Scientist: This site on a Corynebacterium DUF3151 domain-containing protein mixes acidic, basic and greasy side chains across helices and loops. How can an antibody Fv satisfy such different neighbours at once?

The target: MEFKDMMAPPPVQLPDDPAAGKDLLNDDTALTHPDSPSVWAARARRELDGGDVLVAYAYARTGYHRSLDRLRANGWKGWGPVPYSHEPNRGVLESIAMLALTSQAIGDNAEYDRCRQMLSDADPAAAEKLL

The starting design: VH: EVQLVQSGAEVKKPGASVKVSCKASGYTSTSSRAYWVRQAPGQGLEWIGEIYPLSEVTNFNEKFKSRATLTVDTSTSTAYLELSSLRSEDTAVYYCARLKRNSYWGQGTLVTVSS VL: DIQMTQSPSSLSASVGDRVTITCKASQNVRFLVAWFQQKPGKAPKGLIRSTDILLSGVPSRFSGSGSGTDFTLTISSLQPEDFATYYCQQNWSFPKTFGQGTKVEIK

Structure prediction before any mutation:
Amino acid sequence: MEFKDMMAPPPVQLPDDPAAGKDLLNDDTALTHPDSPSVWAARARRELDGGDVLVAYAYARTGYHRSLDRLRANGWKGWGPVPYSHEPNRGVLESIAMLALTSQAIGDNAEYDRCRQMLSDADPAAAEKLL
Amino acid sequence: EVQLVQSGAEVKKPGASVKVSCKASGYTSTSSRAYWVRQAPGQGLEWIGEIYPLSEVTNFNEKFKSRATLTVDTSTSTAYLELSSLRSEDTAVYYCARLKRNSYWGQGTLVTVSS
Amino acid sequence: DIQMTQSPSSLSASVGDRVTITCKASQNVRFLVAWFQQKPGKAPKGLIRSTDILLSGVPSRFSGSGSGTDFTLTISSLQPEDFATYYCQQNWSFPKTFGQGTKVEIK
């Protein structure tokens, strides 16, 4: 790491998740708030728990993409802290974790390692909690 | 229909190892994880760990991590739990399980550890 | 480790009764609670996953509800074959801990 480590960006503080307060597993919530990382993380976790690893992976990939959209729209520069303690950030961290876990389930260990490192760079304690 | 058949009961001395097998018959998805649970006499259920067959990645209850090994032989559709350095507290029925739309459990394997 | 505390530890009920078993997690486990039935001398049988998803072949008199830390298994009309011990399990965090069990006895 170079100059940016010496001047780490401020912690990301996202606005509320688009589906905050909603039933994340209801299909209407997903249709109304497809930009919500929390929606896709919850659906991914449900399918992974149920053994449908390819469906879980697809949901996790969607949640991951929407997470990058939210991070970049809110000042994230590709690195720096994304604290799990800030509730609105949790859907993003959980989506990254779900991409890690579903990649592991389908045997993509390189993608697991990449996502684990990304999560740890964002919040090391969250990586331990969510993985 | 999927059936999980476990190896027979074992009697071991303290300090020995045991290897319990769990063979799946019928169609078995290679994407579905296998997990292991034990139950000491008169006690509740205790989760030991799990293995993803495709990646061979394992997750363990920390209590067992130093003594337990989980493996899968995909050519025989058989999962294995090996537990080393056995103590009397390891006396239990050991179950294997899989979940994919339905819950599949082996019949259990009694492991008795006594002097 | 996340502790799962079931209430009650045991109960006696008559055929036809509505039976409710609760499970309280020591930390937020989202929706990731499963319920199991175990009869004496038999392997556990899965009933419910992800709080409220009934597994295949499980009678519709079984249902689950809850979120976060408080979860409930309900048997709407107890049948003689429902005499068993019931366990909840959280699947949010390793180790995937079980509750201590609830023994349901038929009067």

Colleague: All structures and binding changes here are computed, with none measured. H: and L: mark the binder's heavy and light chains, each numbered sequentially; target residues have no prefix.

Scientist: Take L:R30N, L:R49S and L:S50T. L:R30 bonds with Y84 and E94, L:R49 with the R46 backbone while touching G50, and L:S50 with D49. Is this variant bad news for binding?

Colleague: Yes, predicted binding suffers badly. No reliable pose emerges, so losing the arginines' bonds is only a possible cause.

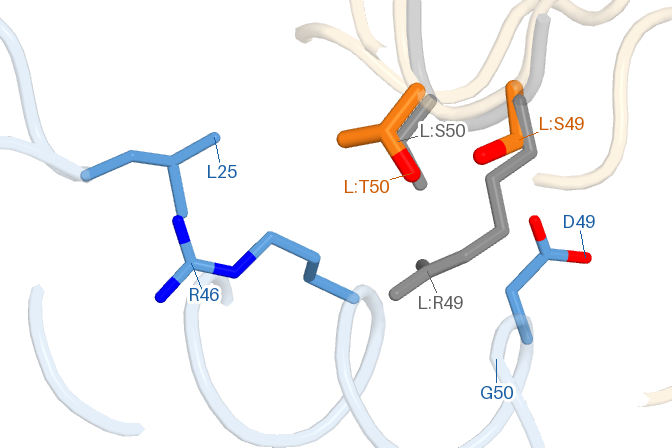
L:S50T and L:R49S near target R46, D49 and G50, with old side chains gray, new ones orange and target residues blue. Here and below, any dashes link polar atoms that lie close in one sampled model; the text counts only contacts that most of the models share.

Scientist: Next come H:L99Q and L:N91S. H:L99 rests against G50, and L:N91 makes a backbone hydrogen bond to R45. Gain or loss?

Colleague: A predicted gain, making this the running best. H:Q99 stays against G50, while L:S91 hydrogen-bonds to D49 and L:S50 stops doing so. A hydroxyl plausibly suits that carboxylate, though either replacement could be responsible.

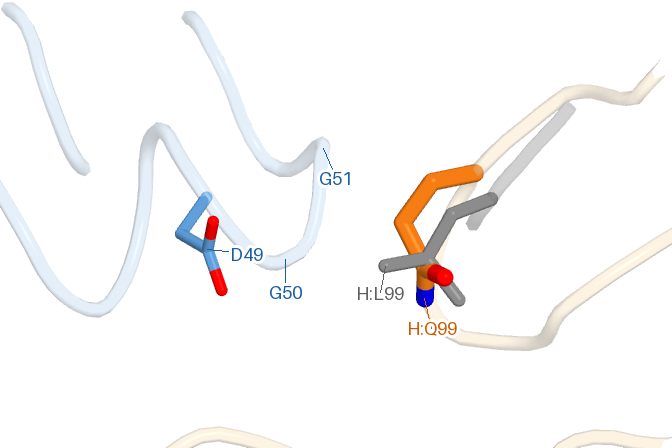
H:L99Q beside target D49, G50 and G51.

Scientist: H:T28 has no lasting contact, H:R33 bonds to the L48 backbone, and L:R30 now only grazes Y84 and E94. Do H:T28I, H:R33K and L:R30E weaken or strengthen the association?

Colleague: They weaken it in the model. None of the new residues holds a contact, and L:W92 loses its backbone bond to R45. Those missing bonds may explain it.

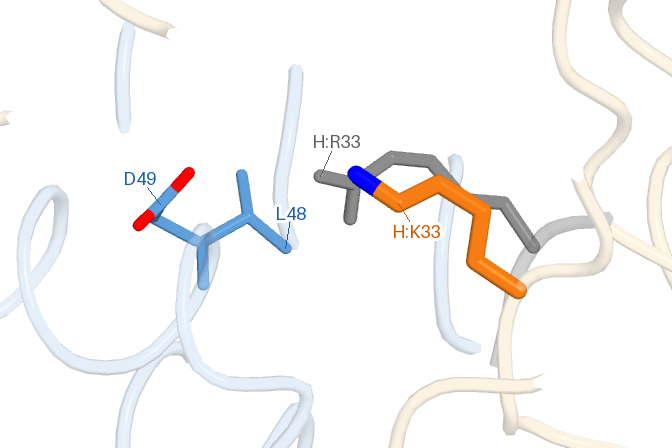
H:R33K near target L48 and D49.

Scientist: Assess H:Q99R, H:R101K and L:L32I. H:Q99 touches G50, H:R101 bonds to the G50 backbone and pairs with D52, and L:L32 lies against R45 and D49.

Colleague: Likely to lose affinity, by prediction. Those contacts all persist, and H:R99 even adds a salt bridge and a hydrogen bond to D49, so the contacts don't explain the loss.

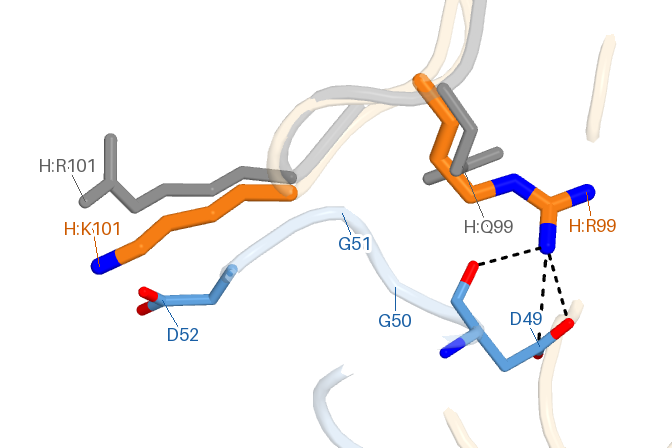
H:Q99R and H:R101K near target D49, G50 and D52.

Scientist: H:L54 leans on I106, and L:S91 bonds to D49. Does the variant with H:L54M and L:S91V lose affinity?

Colleague: Yes, predicted affinity falls. H:M54 still reaches I106, but L:V91 only brushes R45 and D49. Valine lacks a hydroxyl to offer the carboxylate, which may be the cost.

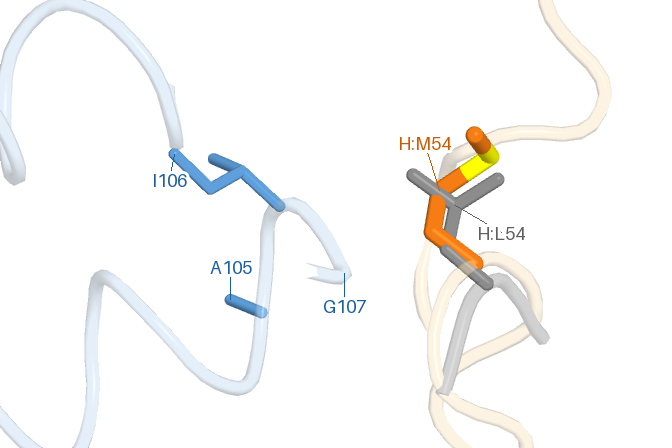
H:L54M near target I106.

Scientist: Now H:Q99D, L:R49V and L:S50Y. H:Q99 and L:R49 touch G50, L:R49 also bonds to the R46 backbone, and L:S50 skims R46 and D49. Bad news?

Colleague: Yes, modelled binding suffers greatly, and the pose is too uncertain to read. Extra negative charge near D49, a lost arginine or tyrosine's bulk could each contribute.

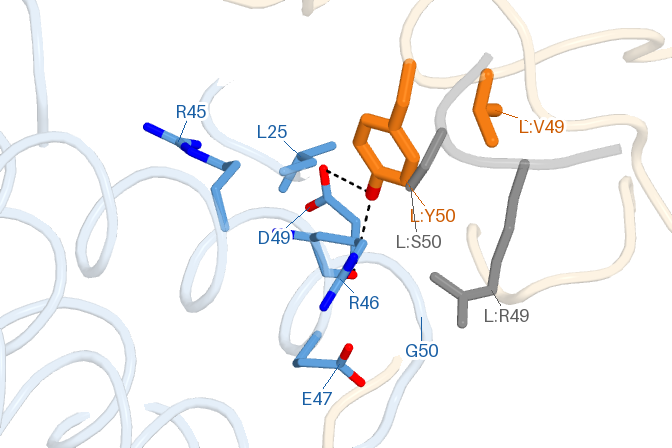
L:S50Y and L:R49V near target R46, D49 and G50.

Scientist: What about H:L54V with L:S91V, again replacing the residues that meet I106 and D49: gain or loss?

Colleague: A predicted loss. H:V54 scarcely reaches I106 and G107, and L:V91 only grazes R45 and D49, although L:S50 regains its D49 bond. Both variants carrying L:S91V fall behind, which casts suspicion on it without isolating it.

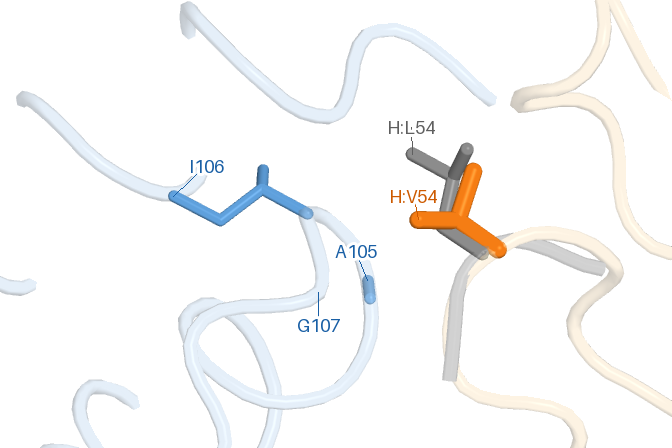
H:L54V near target I106 and G107.

Scientist: L:R30 lightly touches Y84 and E94, as L:S50 does R46 and D49. Do L:R30K and L:S50D weaken or strengthen the association?

Colleague: They weaken it sharply in the prediction. L:K30 just brushes E94, while L:D50 presses against R46 and D49. Repulsion between the aspartates probably outweighs any attraction to R46.

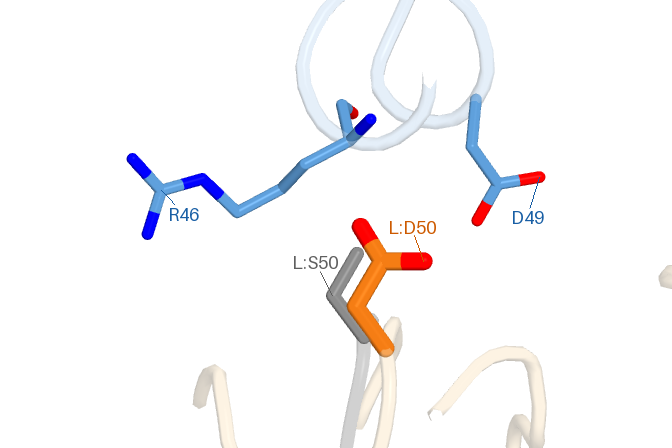
L:S50D beside target R46 and D49.

Scientist: Assess L:F31Y with L:L32W. L:F31 nestles against L25, A42, R45 and R46, and L:L32 against R45 and D49.

Colleague: Expected to lose a lot of affinity. L:W32 takes over the phenylalanine's patch, leaving L:Y31 only L25. Despite new contacts elsewhere, L:W92 loses its R45 bond and L:R30 approaches the like-charged R90. The larger ring seems to displace its neighbours.

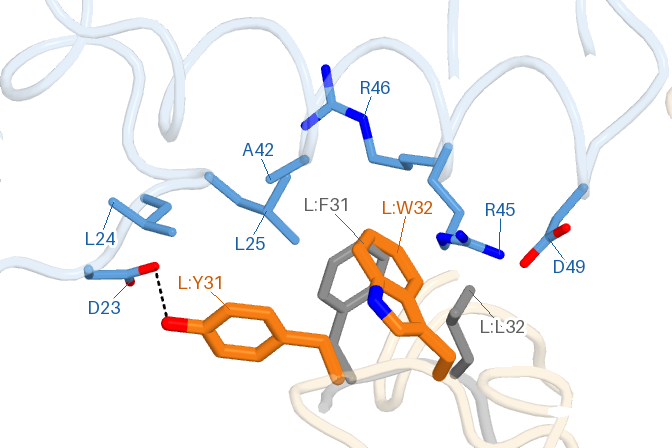
L:F31Y and L:L32W near target L25, A42, R45 and R46.

Scientist: H:R33 bonds to the L48 backbone, H:P53 has no stable contact, and H:L54 touches I106. With H:R33K, H:P53V and H:L54A, is affinity lost?

Colleague: No, predicted affinity rises, and this becomes the running best. H:K33 bonds to the D49 backbone and touches G51, while H:V53 and H:A54 hold no contact. H:S31 gains contact with target L54, H:Y52 with target V53, and H:S55 bonds to the A105 backbone; L:R49 lets go of R46 and G50. The heavy loops may settle more snugly. H:R33K also appeared in a losing variant, so its value may depend on its neighbours.

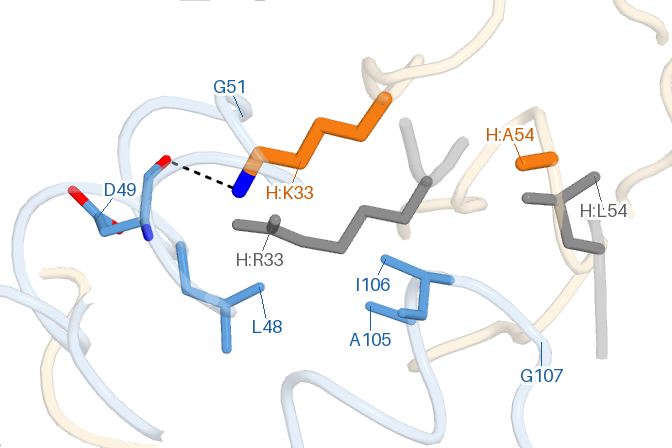
H:R33K and H:L54A near target L48, D49, G51 and I106.

Scientist: Consider H:Y52H and H:R101H. H:Y52 covers L48, V53 and A105, while H:R101 bonds to the G50 backbone and pairs with D52. Is that bad news?

Colleague: Yes, computed binding suffers heavily. H:H52 retains only A105. H:H101 still meets G50 and D52 but forms no salt bridge, and L:R49 loses the one it has with E47 in the running best. Histidine, smaller and mostly neutral, probably supplies neither the coverage nor the charge.

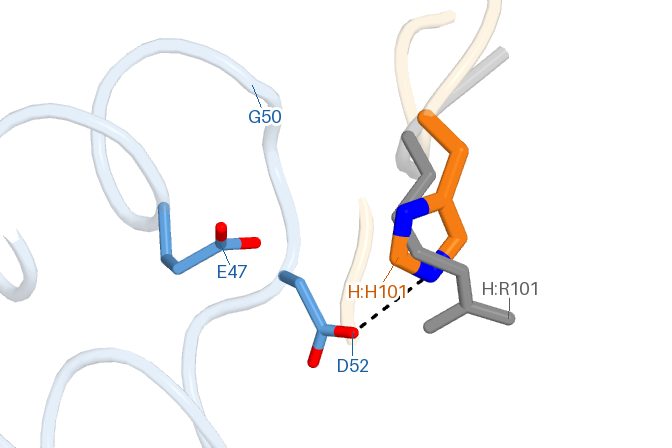
H:R101H near target E47, G50 and D52.

Scientist: H:S31 touches target L54, H:R101 holds G50 and D52, and L:S50 rests on R46. Are H:S31W, H:R101Y and L:S50D a gain or a loss?

Colleague: A large predicted loss. H:W31 finds no lasting partner, H:Y101 merely skims G50, and L:D50 again crowds D49. H:K33 loses its contacts too. Charge repulsion and the missing D52 salt bridge are plausible causes.

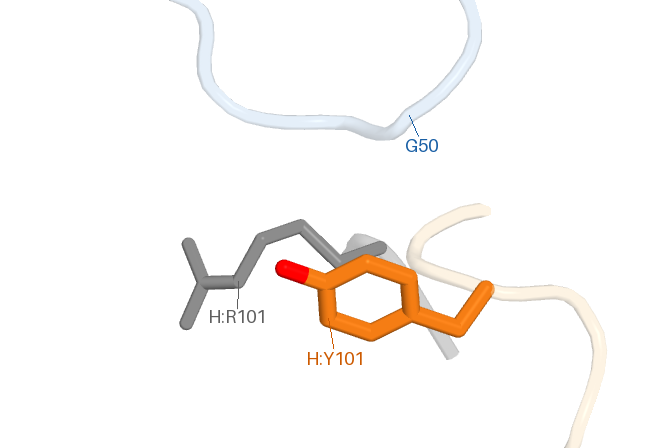
H:R101Y near target G50, with the old binder laid onto the new pose.

Scientist: L:R49, a framework residue, pairs with E47, and L:I53 lies against R46. Do L:R49L and L:I53V weaken or strengthen the association?

Colleague: They weaken it greatly in the model. L:L49 hardly reaches G50, and L:V53 loses hold of R46. Leucine cannot form a salt bridge and valine is shorter than isoleucine, so both may contribute.

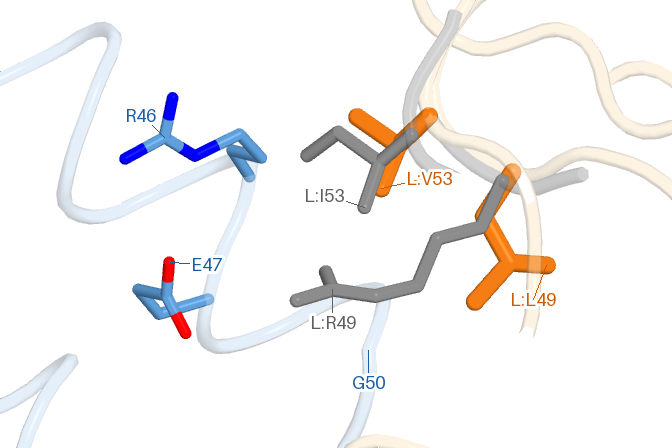
L:R49L and L:I53V near target R46, E47 and G50.

Scientist: Assess H:S55D with H:K100R. H:S55 bonds to the Q104 and A105 backbones, and H:K100 lies along G51 and D52.

Colleague: Predicted to lose much affinity, with no dependable pose. Aspartate cannot normally donate hydrogen bonds to backbone carbonyls as serine can, but that explanation is tentative.

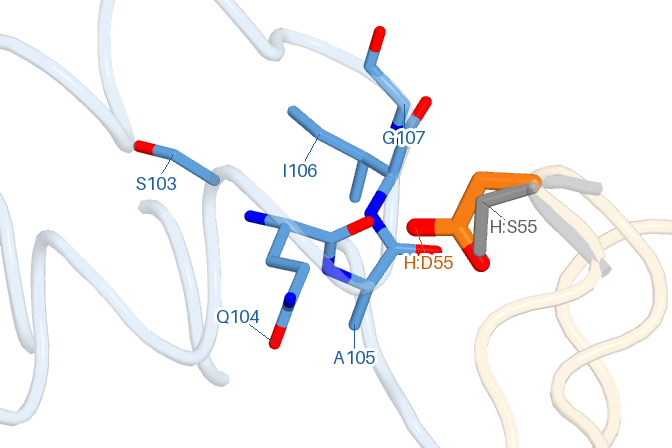
H:S55D near target Q104 and A105, with the variant laid onto the earlier design's pose.

Scientist: Which design is best overall?

Colleague: The one carrying H:R33K, H:P53V, H:L54A, H:L99Q and L:N91S. It is predicted to bind far better than the start, with a confidently modelled interface.

Its sequence: VH: EVQLVQSGAEVKKPGASVKVSCKASGYTSTSSKAYWVRQAPGQGLEWIGEIYVASEVTNFNEKFKSRATLTVDTSTSTAYLELSSLRSEDTAVYYCARQKRNSYWGQGTLVTVSS VL: DIQMTQSPSSLSASVGDRVTITCKASQNVRFLVAWFQQKPGKAPKGLIRSTDILLSGVPSRFSGSGSGTDFTLTISSLQPEDFATYYCQQSWSFPKTFGQGTKVEIK

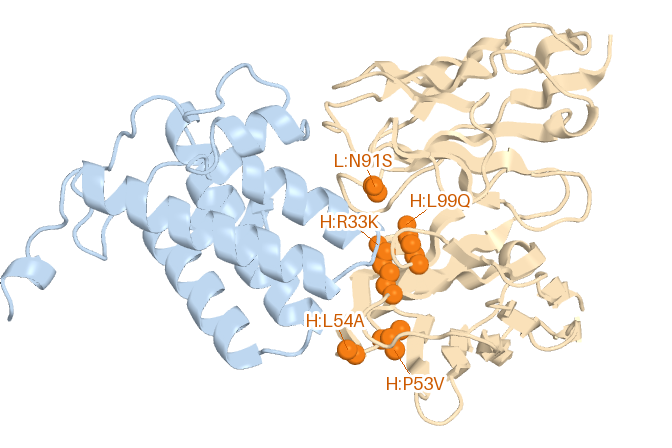
The final complex, with the target pale blue, the binder pale orange and side chains that differ from the start as orange spheres.

Scientist: So what does this target want from a binder?

Colleague: The predictions favor positive partners for its acids: L:R49 for E47, L:K96 for D49 and H:R101 for D52. They favor hydrogen-bond donors at L:S91 for D49, H:K33 for the D49 backbone, and H:S55 for the Q104 and A105 backbones, with H:Q99 and H:K100 lying along G50 to D52.

Aromatic and greasy side chains supply the packing: H:Y52 over L48, V53 and A105, L:F31 over L25, A42 and R46, L:L32 and L:W92 against R45, and L:I53 against R46. H:A54 can stay small.

They disfavor aspartate at L:50, extra bulk at L:31 and L:32, and giving up the arginines at L:49 and H:101 or the hydroxyls at L:91 and H:55. Since replacements always come in groups, each preference is an inference.